The target is cell division protein FtsI from an unclassified Paenibacillus, and the binder is a nanobody (VHH). The site combines a helix bearing charged and nonpolar side chains with neighbouring strands and a short stretch of loop.

Target sequence: MTAVKLRYASIWEEGSSEASIVCCTTAGVGNAARAGQQRTTFAAYEPGTINIVLLVHGRMTAGCMVNAILTATEAKAAALADLDVKDHETGAMATGTTTDAIVLGVSGHDHYGVNHHYAGTATDLGGMIGRLVYGSVKESILSSQREERAL

Starting nanobody: QVQLVESGGGLVQAGGSLRLSCAASGRTDSISVMGWFRQAPGKEREFVAAIRLFVDTPYYADSVKGRFTISRDNAKNTVYLQMNSLKPEDTAVYYCAAPRGYSRPRNPENYDYWGQGTQVTVSS

Predicted structure:
Amino acid sequence: MTAVKLRYASIWEEGSSEASIVCCTTAGVGNAARAGQQRTTFAAYEPGTINIVLLVHGRMTAGCMVNAILTATEAKAAALADLDVKDHETGAMATGTTTDAIVLGVSGHDHYGVNHHYAGTATDLGGMIGRLVYGSVKESILSSQREERAL
Amino acid sequence: QVQLVESGGGLVQAGGSLRLSCAASGRTDSISVMGWFRQAPGKEREFVAAIRLFVDTPYYADSVKGRFTISRDNAKNTVYLQMNSLKPEDTAVYYCAAPRGYSRPRNPENYDYWGQGTQVTVSS
């Protein structure tokens, strides 16, 4: 469970004729880092992680599910970049934190009559996932920062 | 604090159109959704439309789909509700709303900031 208070959880939803998706995100960036950069590791407890839960009502192949996680990761990184979240040690633009998690749940019901094979960013399903993750990560970060500034 | 100010209400004949505006001011940088609700005399406040601002995803009540369009001006922290093919049952006070934190767009209890409302009256 994230160290971000649950009142800053961001819940987004979007539906189409082919799927319905709910995304719940909590985002803390205190230990943000850029993938691929050398740096020291976090040896002590440090609050800050991004947890993303995607619940898809519809059908997805196993490959589509892996593809959806790639798209969600892209959207998370884009949200961090657009918020100018940086690794405070190196100054580099951050792409994630130490314990980020993405959980994808798929109902598997044939309600929509479509079995999705791809969820890349430029697909309809991937576009929905991308918007939901990008917006919810950004909202969760901004909401927690707003509360801190008000105190 | 966030302040919301509605404008654009008025009297219109059935079949006509109105465009409502909601201007947000104050600490608006974290507002991720803005919604429109309405309340007719003797009725509970009901959802009309909402838009997720970071990605411009709109949501509509079934009663207004195809007739109302929600949009926004990215430069001005302003959300618009274009209301076409107006009916007498659309008569209500229309409220703009925004949450302090997250919101499910359709649920009024998840919104924390509310405007004072603008009257829309549709005559037959």

Residues are numbered sequentially along each chain, not by an antibody scheme. All structures and binding effects described here are computed, and none has been measured in a laboratory.

## Mutant 1: Val55Glu

The first mutation puts a negative charge in the binder's CDR2. The starting design has no reliable placement on the target, so Val55 has no known partners. The predicted effect is negative. The mutant cannot be placed reliably either, leaving no contacts to explain the result.

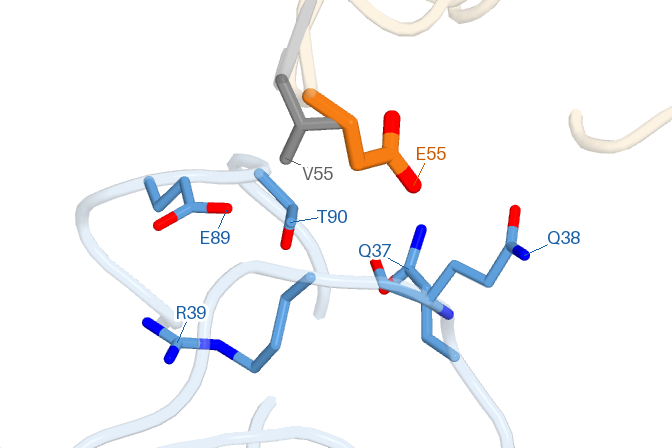
Val55Glu with target Gln37, Gln38, Arg39, Glu89 and Thr90; the old side chain is gray, the new one orange and the target residues blue. Here and below, any dashes link polar atoms that lie close in one sampled model; a bond that most other predictions lack is treated as absent in the text.

## Mutant 2: Arg52Asn

Again on the starting design, a short, neutral amide replaces the long, positive Arg52 of CDR2, whose contacts are undefined. This is expected to reduce affinity. The binding geometry stays uncertain, so the cause could be lost charge, lost reach or something else.

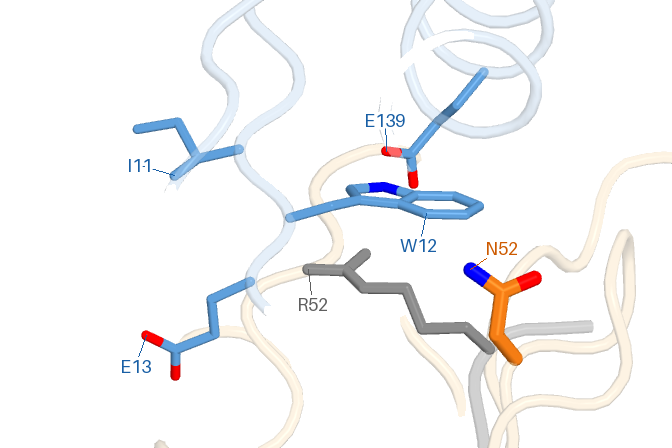
Arg52Asn with target Ile11, Trp12, Glu13 and Glu139.

## Mutant 3: Val55Gln

Binder Val55, still without assignable partners, becomes polar but uncharged glutamine. The mutation is predicted to weaken binding relative to the start. No dependable pose emerges, though the result suggests that charge alone was not the trouble with glutamate.

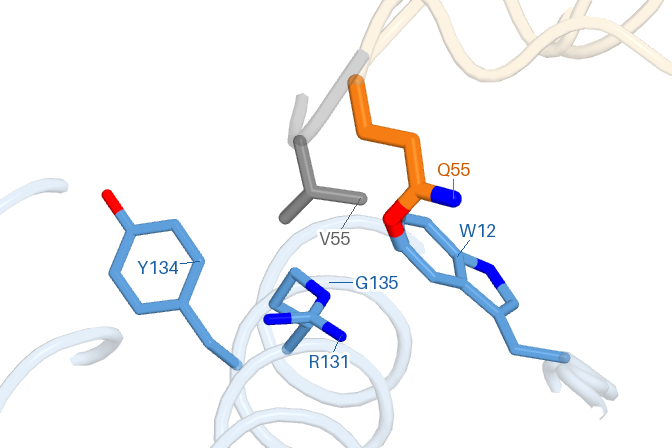
Val55Gln with target Trp12, Arg131, Tyr134 and Gly135.

## Mutant 4: Val55Trp

The same valine now gives way to a large aromatic side chain. This is expected to hurt, and the starting design remains the running best. Placement is still unresolved, but the three replacements together suggest that a compact, nonpolar residue suits binder position 55.

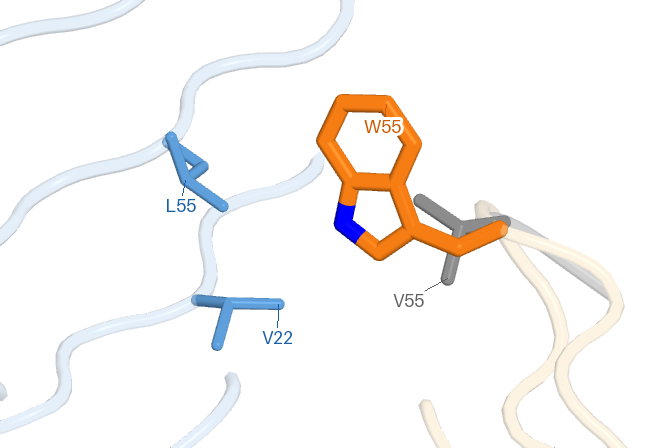
Val55Trp with target Val22 and Leu55.

## Mutant 5: Tyr102Met

In the binder's CDR3, methionine replaces Tyr102, which has no established contacts. The predicted effect is strongly positive, and this mutant becomes the running best.

The nanobody now adopts a credible pose, with Met102 lying against target Tyr8, Ala9 and Ser10 on one side and the helix residues Glu139, Ser140 and Ser143 on the other. A flexible, unbranched side chain probably fits between these elements more readily than a rigid ring.

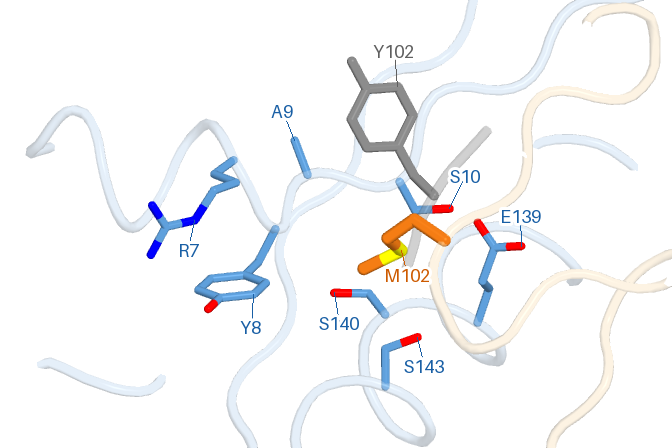
Tyr102Met with target Tyr8, Ala9, Ser10, Glu139, Ser140 and Ser143.

## Mutant 6: Ser30Trp

Ser30 in the binder's CDR1, which hydrogen-bonds to target Arg146, becomes tryptophan. The change is expected to enhance affinity, and Trp30 joins Met102 in the running best.

The new side chain rests on target Leu142 and Arg146. An indole can cover both a leucine and the long side chain of an arginine, which plausibly outweighs the lost hydrogen bond.

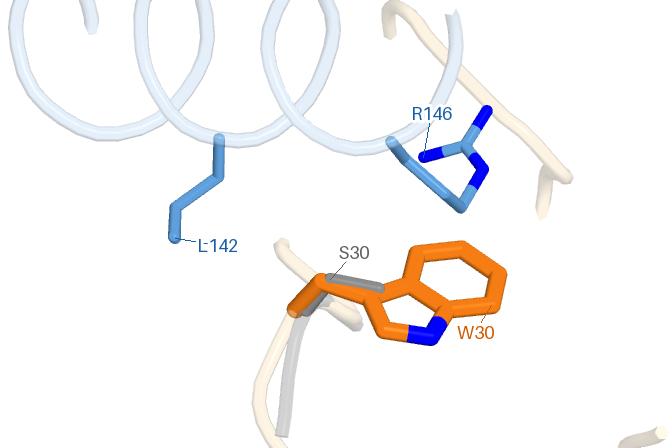
Ser30Trp with target Leu142 and Arg146.

## Mutant 7: Thr57Met

This mutation lengthens CDR2 residue Thr57, which sits against target Glu14. It is predicted to destabilize the complex, so threonine stays.

Met57 touches target Trp12 instead, and the binder shifts. Binder Phe54 gains contact with target Ser143 and Arg146, and binder Val55 with target Glu139, but binder Ser32 loses its hydrogen bond and packing with Glu139. Accommodating the longer side chain may cost more than the new contacts return.

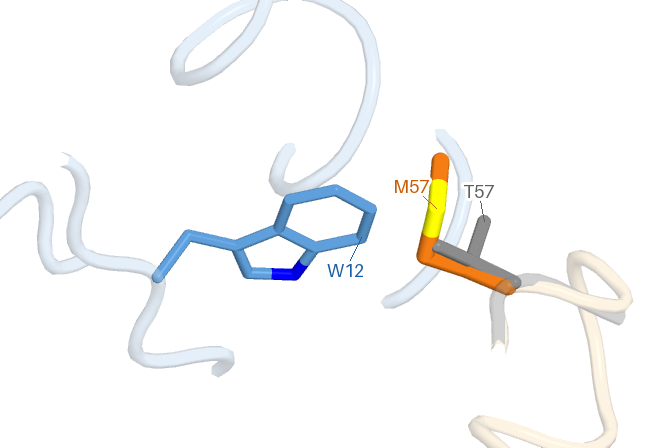
Thr57Met with target Trp12.

## Mutant 8: Asn110Glu

Glutamate replaces Asn110, a CDR3 residue with no persistent contact with the target. The predicted effect is negative, and the mutation is dropped.

Glu110 finds no steady partner either. Elsewhere, binder Ser103 loses its hydrogen bonds to target Glu139, and binder Phe54 leaves target Gly135. The added charge may act indirectly, by altering how CDR3 sits.

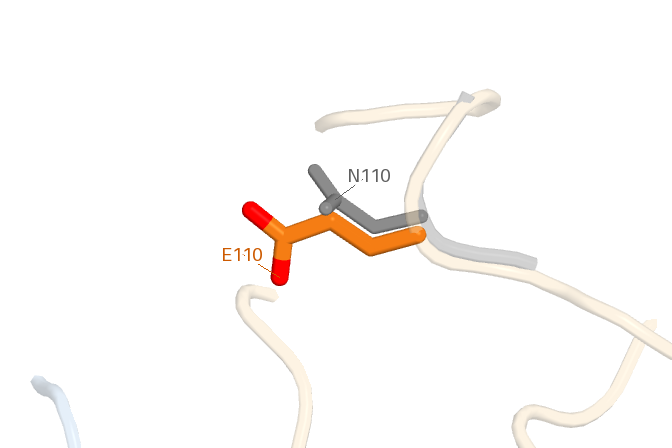
Asn110Glu, with no target residue near enough to be drawn.

## Mutant 9: Phe54Leu

Binder Phe54 in CDR2 touches target Trp12, Gly135, Lys138, Glu139 and Leu142. Changing it to leucine leaves predicted binding essentially unchanged, and the running best keeps phenylalanine.

The pose moves, bringing Leu54 onto target Leu142, Ser143 and Arg146. The backbones of binder Asp29 and Ile31 gain hydrogen bonds to Arg146, while binder Trp30 leaves that arginine and binder Ser32 loses its bond to target Glu139. Gains and losses appear to cancel.

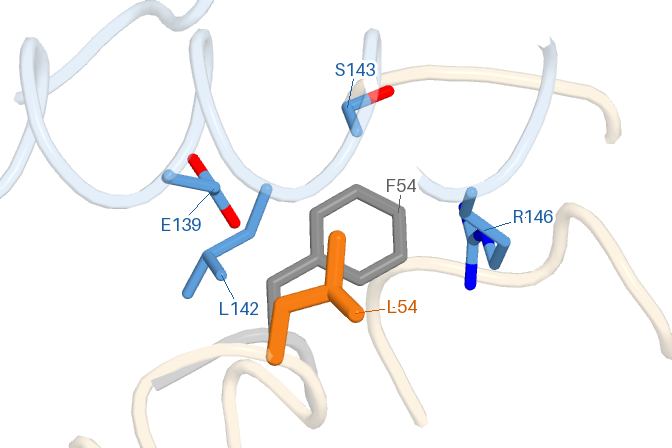
Phe54Leu with target Glu139, Leu142, Ser143 and Arg146.

## Mutant 10: Arg52Thr and Ser103Gly

Binder Arg52 becomes threonine and Ser103 becomes glycine. In the running best, Arg52 forms a salt bridge with target Glu139, lies against Trp12 and hydrogen-bonds to the Ile11 backbone, while Ser103 in CDR3 also hydrogen-bonds to Glu139. The pair is predicted to weaken binding greatly and is not kept.

The complex no longer has a well-defined arrangement. Removing both side chains that bond to target Glu139 is a likely cause, though their shares cannot be separated.

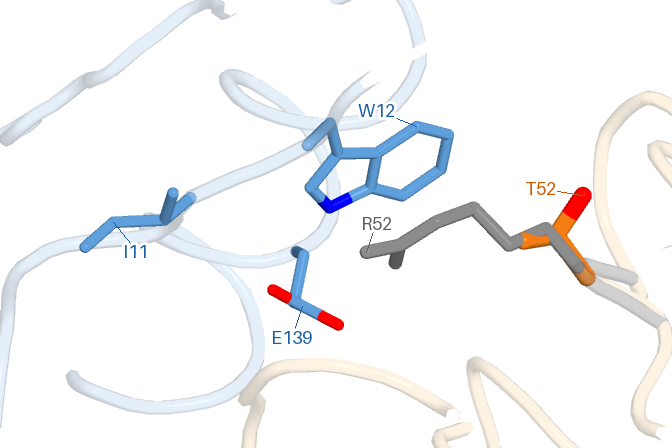
Arg52Thr with target Ile11, Trp12 and Glu139.

## Mutant 11: Arg100Ser and Arg104Tyr

Two CDR3 arginines change together. Arg100, whose backbone hydrogen-bonds to target Arg146, becomes serine, and Arg104, which leans on target Ile11, becomes tyrosine. This is expected to reduce affinity sharply, so both arginines stay.

In a shifted pose, Ser100 only grazes target Arg7, and Tyr104 meets target Glu13. Binder Trp30 and Ser32 lose their respective contacts with target Arg146 and Glu139. Less positive charge near the site's glutamates may contribute, but neither mutation is tested alone.

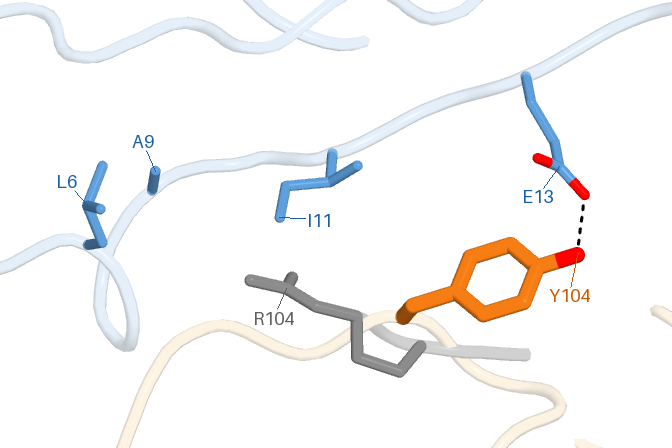
Arg104Tyr with target Leu6, Ala9, Ile11 and Glu13.

## Mutant 12: Phe54Leu and Pro99Gln

Leucine again replaces binder Phe54, which spans target Trp12 and the helix, and glutamine replaces Pro99, a CDR3 residue without lasting target contacts. Together they are predicted to stabilize the complex substantially, and both enter the running best.

The binder repositions, with Leu54 against target Glu139, Leu142, Ser143 and Arg146. Binder Trp30 moves from Arg146 to target Glu147 and Ala150, and the backbone of binder Asp29 bonds to Arg146. Since Phe54Leu alone was neutral, Pro99Gln makes the difference, at least alongside leucine. Gln99 has no steady target contact to explain this; removing proline's backbone constraint may let CDR3 settle more favorably.

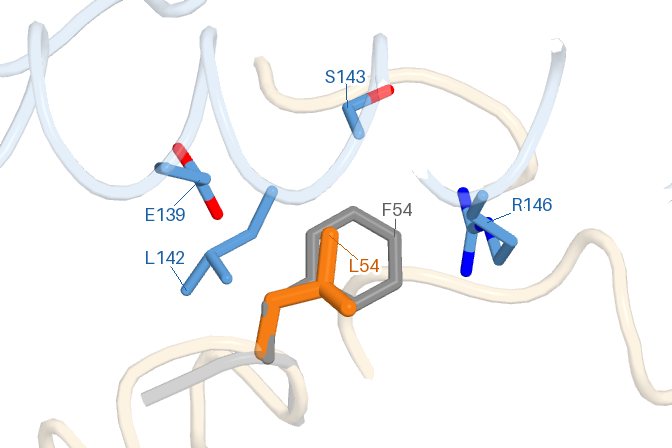
Phe54Leu with target Glu139, Leu142, Ser143 and Arg146.

## Mutant 13: Arg52Thr and Arg104Phe

Threonine replaces binder Arg52, which still engages target Ile11, Trp12 and Glu139. Phenylalanine replaces binder Arg104, which now touches target Val22 and forms a salt bridge with Glu13. The predicted effect is strongly negative, and the running best stands.

No trustworthy pose remains. Neither new residue can form a salt bridge, so the combined loss of charge pairing is a reasonable explanation.

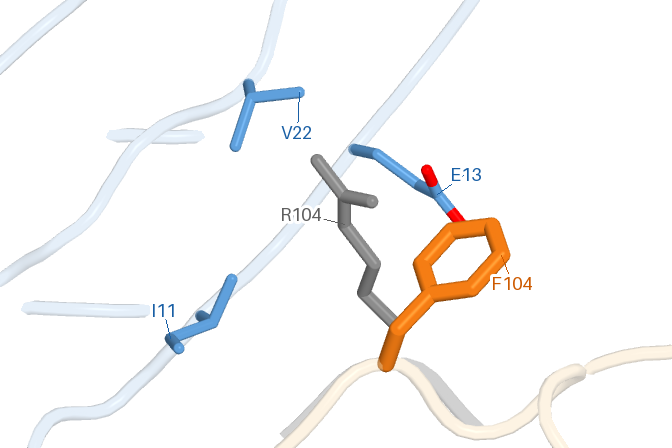
Arg104Phe with target Ile11, Glu13 and Val22.

## Mutant 14: Ser32Glu

Ser32 in CDR1, now hydrogen-bonded to target Arg146, becomes glutamate. The mutation is expected to hurt and is not carried forward.

Glu32 does form a salt bridge with Arg146 and a hydrogen bond to target Ser143. However, binder Ile31 loses its backbone bond to Arg146, and binder Trp30 loses contact with target Ala150. The larger side chain seems to gain its charge pair at the expense of the surrounding loop's fit.

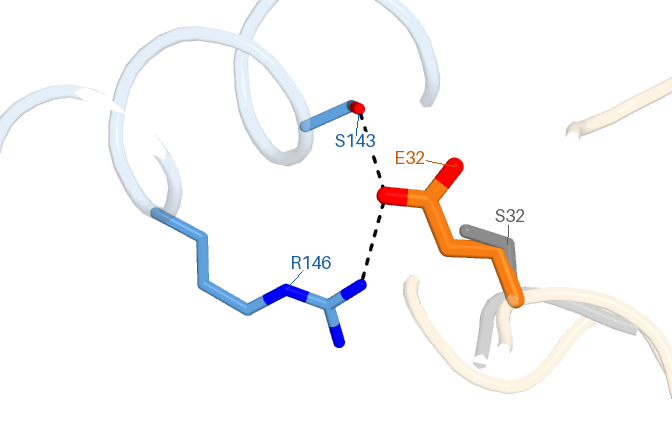
Ser32Glu with target Ser143 and Arg146.

## Mutant 15: Arg52Ser and Leu54Phe

Binder Arg52, which links target Ile11 and Trp12 to Glu139, becomes serine, while Leu54, lying along the target helix, reverts to phenylalanine. The combination is predicted to destabilize the complex severely and is discarded.

The binder can no longer be placed with confidence. Phe54 was compatible with earlier poses, whereas every mutant lacking Arg52 fares worse. That makes the arginine the likelier cause, although this pair does not isolate it.

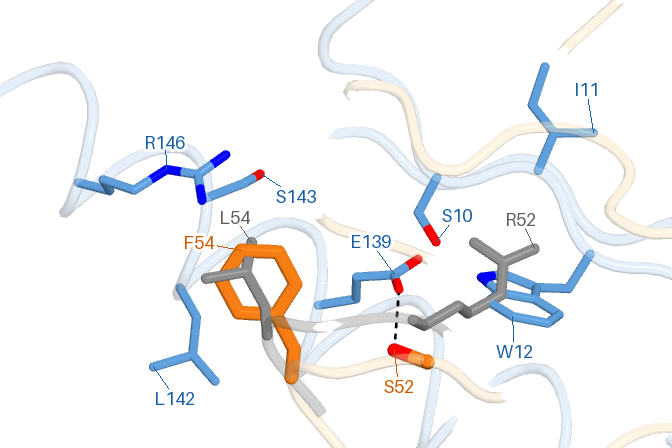
Arg52Ser and Leu54Phe with target Ser10, Ile11, Trp12, Glu139, Leu142, Ser143 and Arg146.

## The final design and what the target favors

The best design overall is mutant 12, carrying Ser30Trp, Phe54Leu, Pro99Gln and Tyr102Met. Its interface is modelled with confidence, and it is predicted to bind far better than the start.

Final nanobody: QVQLVESGGGLVQAGGSLRLSCAASGRTDWISVMGWFRQAPGKEREFVAAIRLLVDTPYYADSVKGRFTISRDNAKNTVYLQMNSLKPEDTAVYYCAAQRGMSRPRNPENYDYWGQGTQVTVSS

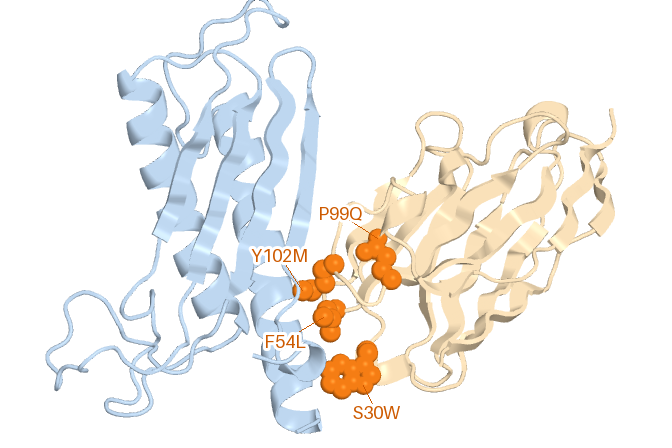
The final complex, with the target pale blue, the binder pale orange and the side chains that differ from the start as orange spheres.

The predictions favor a binder that holds the target's strand and helix together. Binder position 102 suits a flexible, nonpolar methionine, which touches both while its backbone bonds to target Ile11. Position 52 suits arginine, which reaches the Ile11 backbone, Trp12 and Glu139. A second arginine at 104 pairs with target Glu13, though its support comes only from double mutants.

Along the helix, the models favor a large aromatic residue at binder position 30, leucine at 54 in combination with glutamine at 99, and compact valine at 55. Target Arg146 is held by the backbones of binder Asp29 and Ile31 and by a small serine at 32.

The predictions argue against removing the interface arginines, placing polar or bulky residues at binder position 55, lengthening 57 to methionine, or introducing glutamate at 32 or 110. Even a new salt bridge can be unfavorable in the models when neighbouring contacts are lost with it.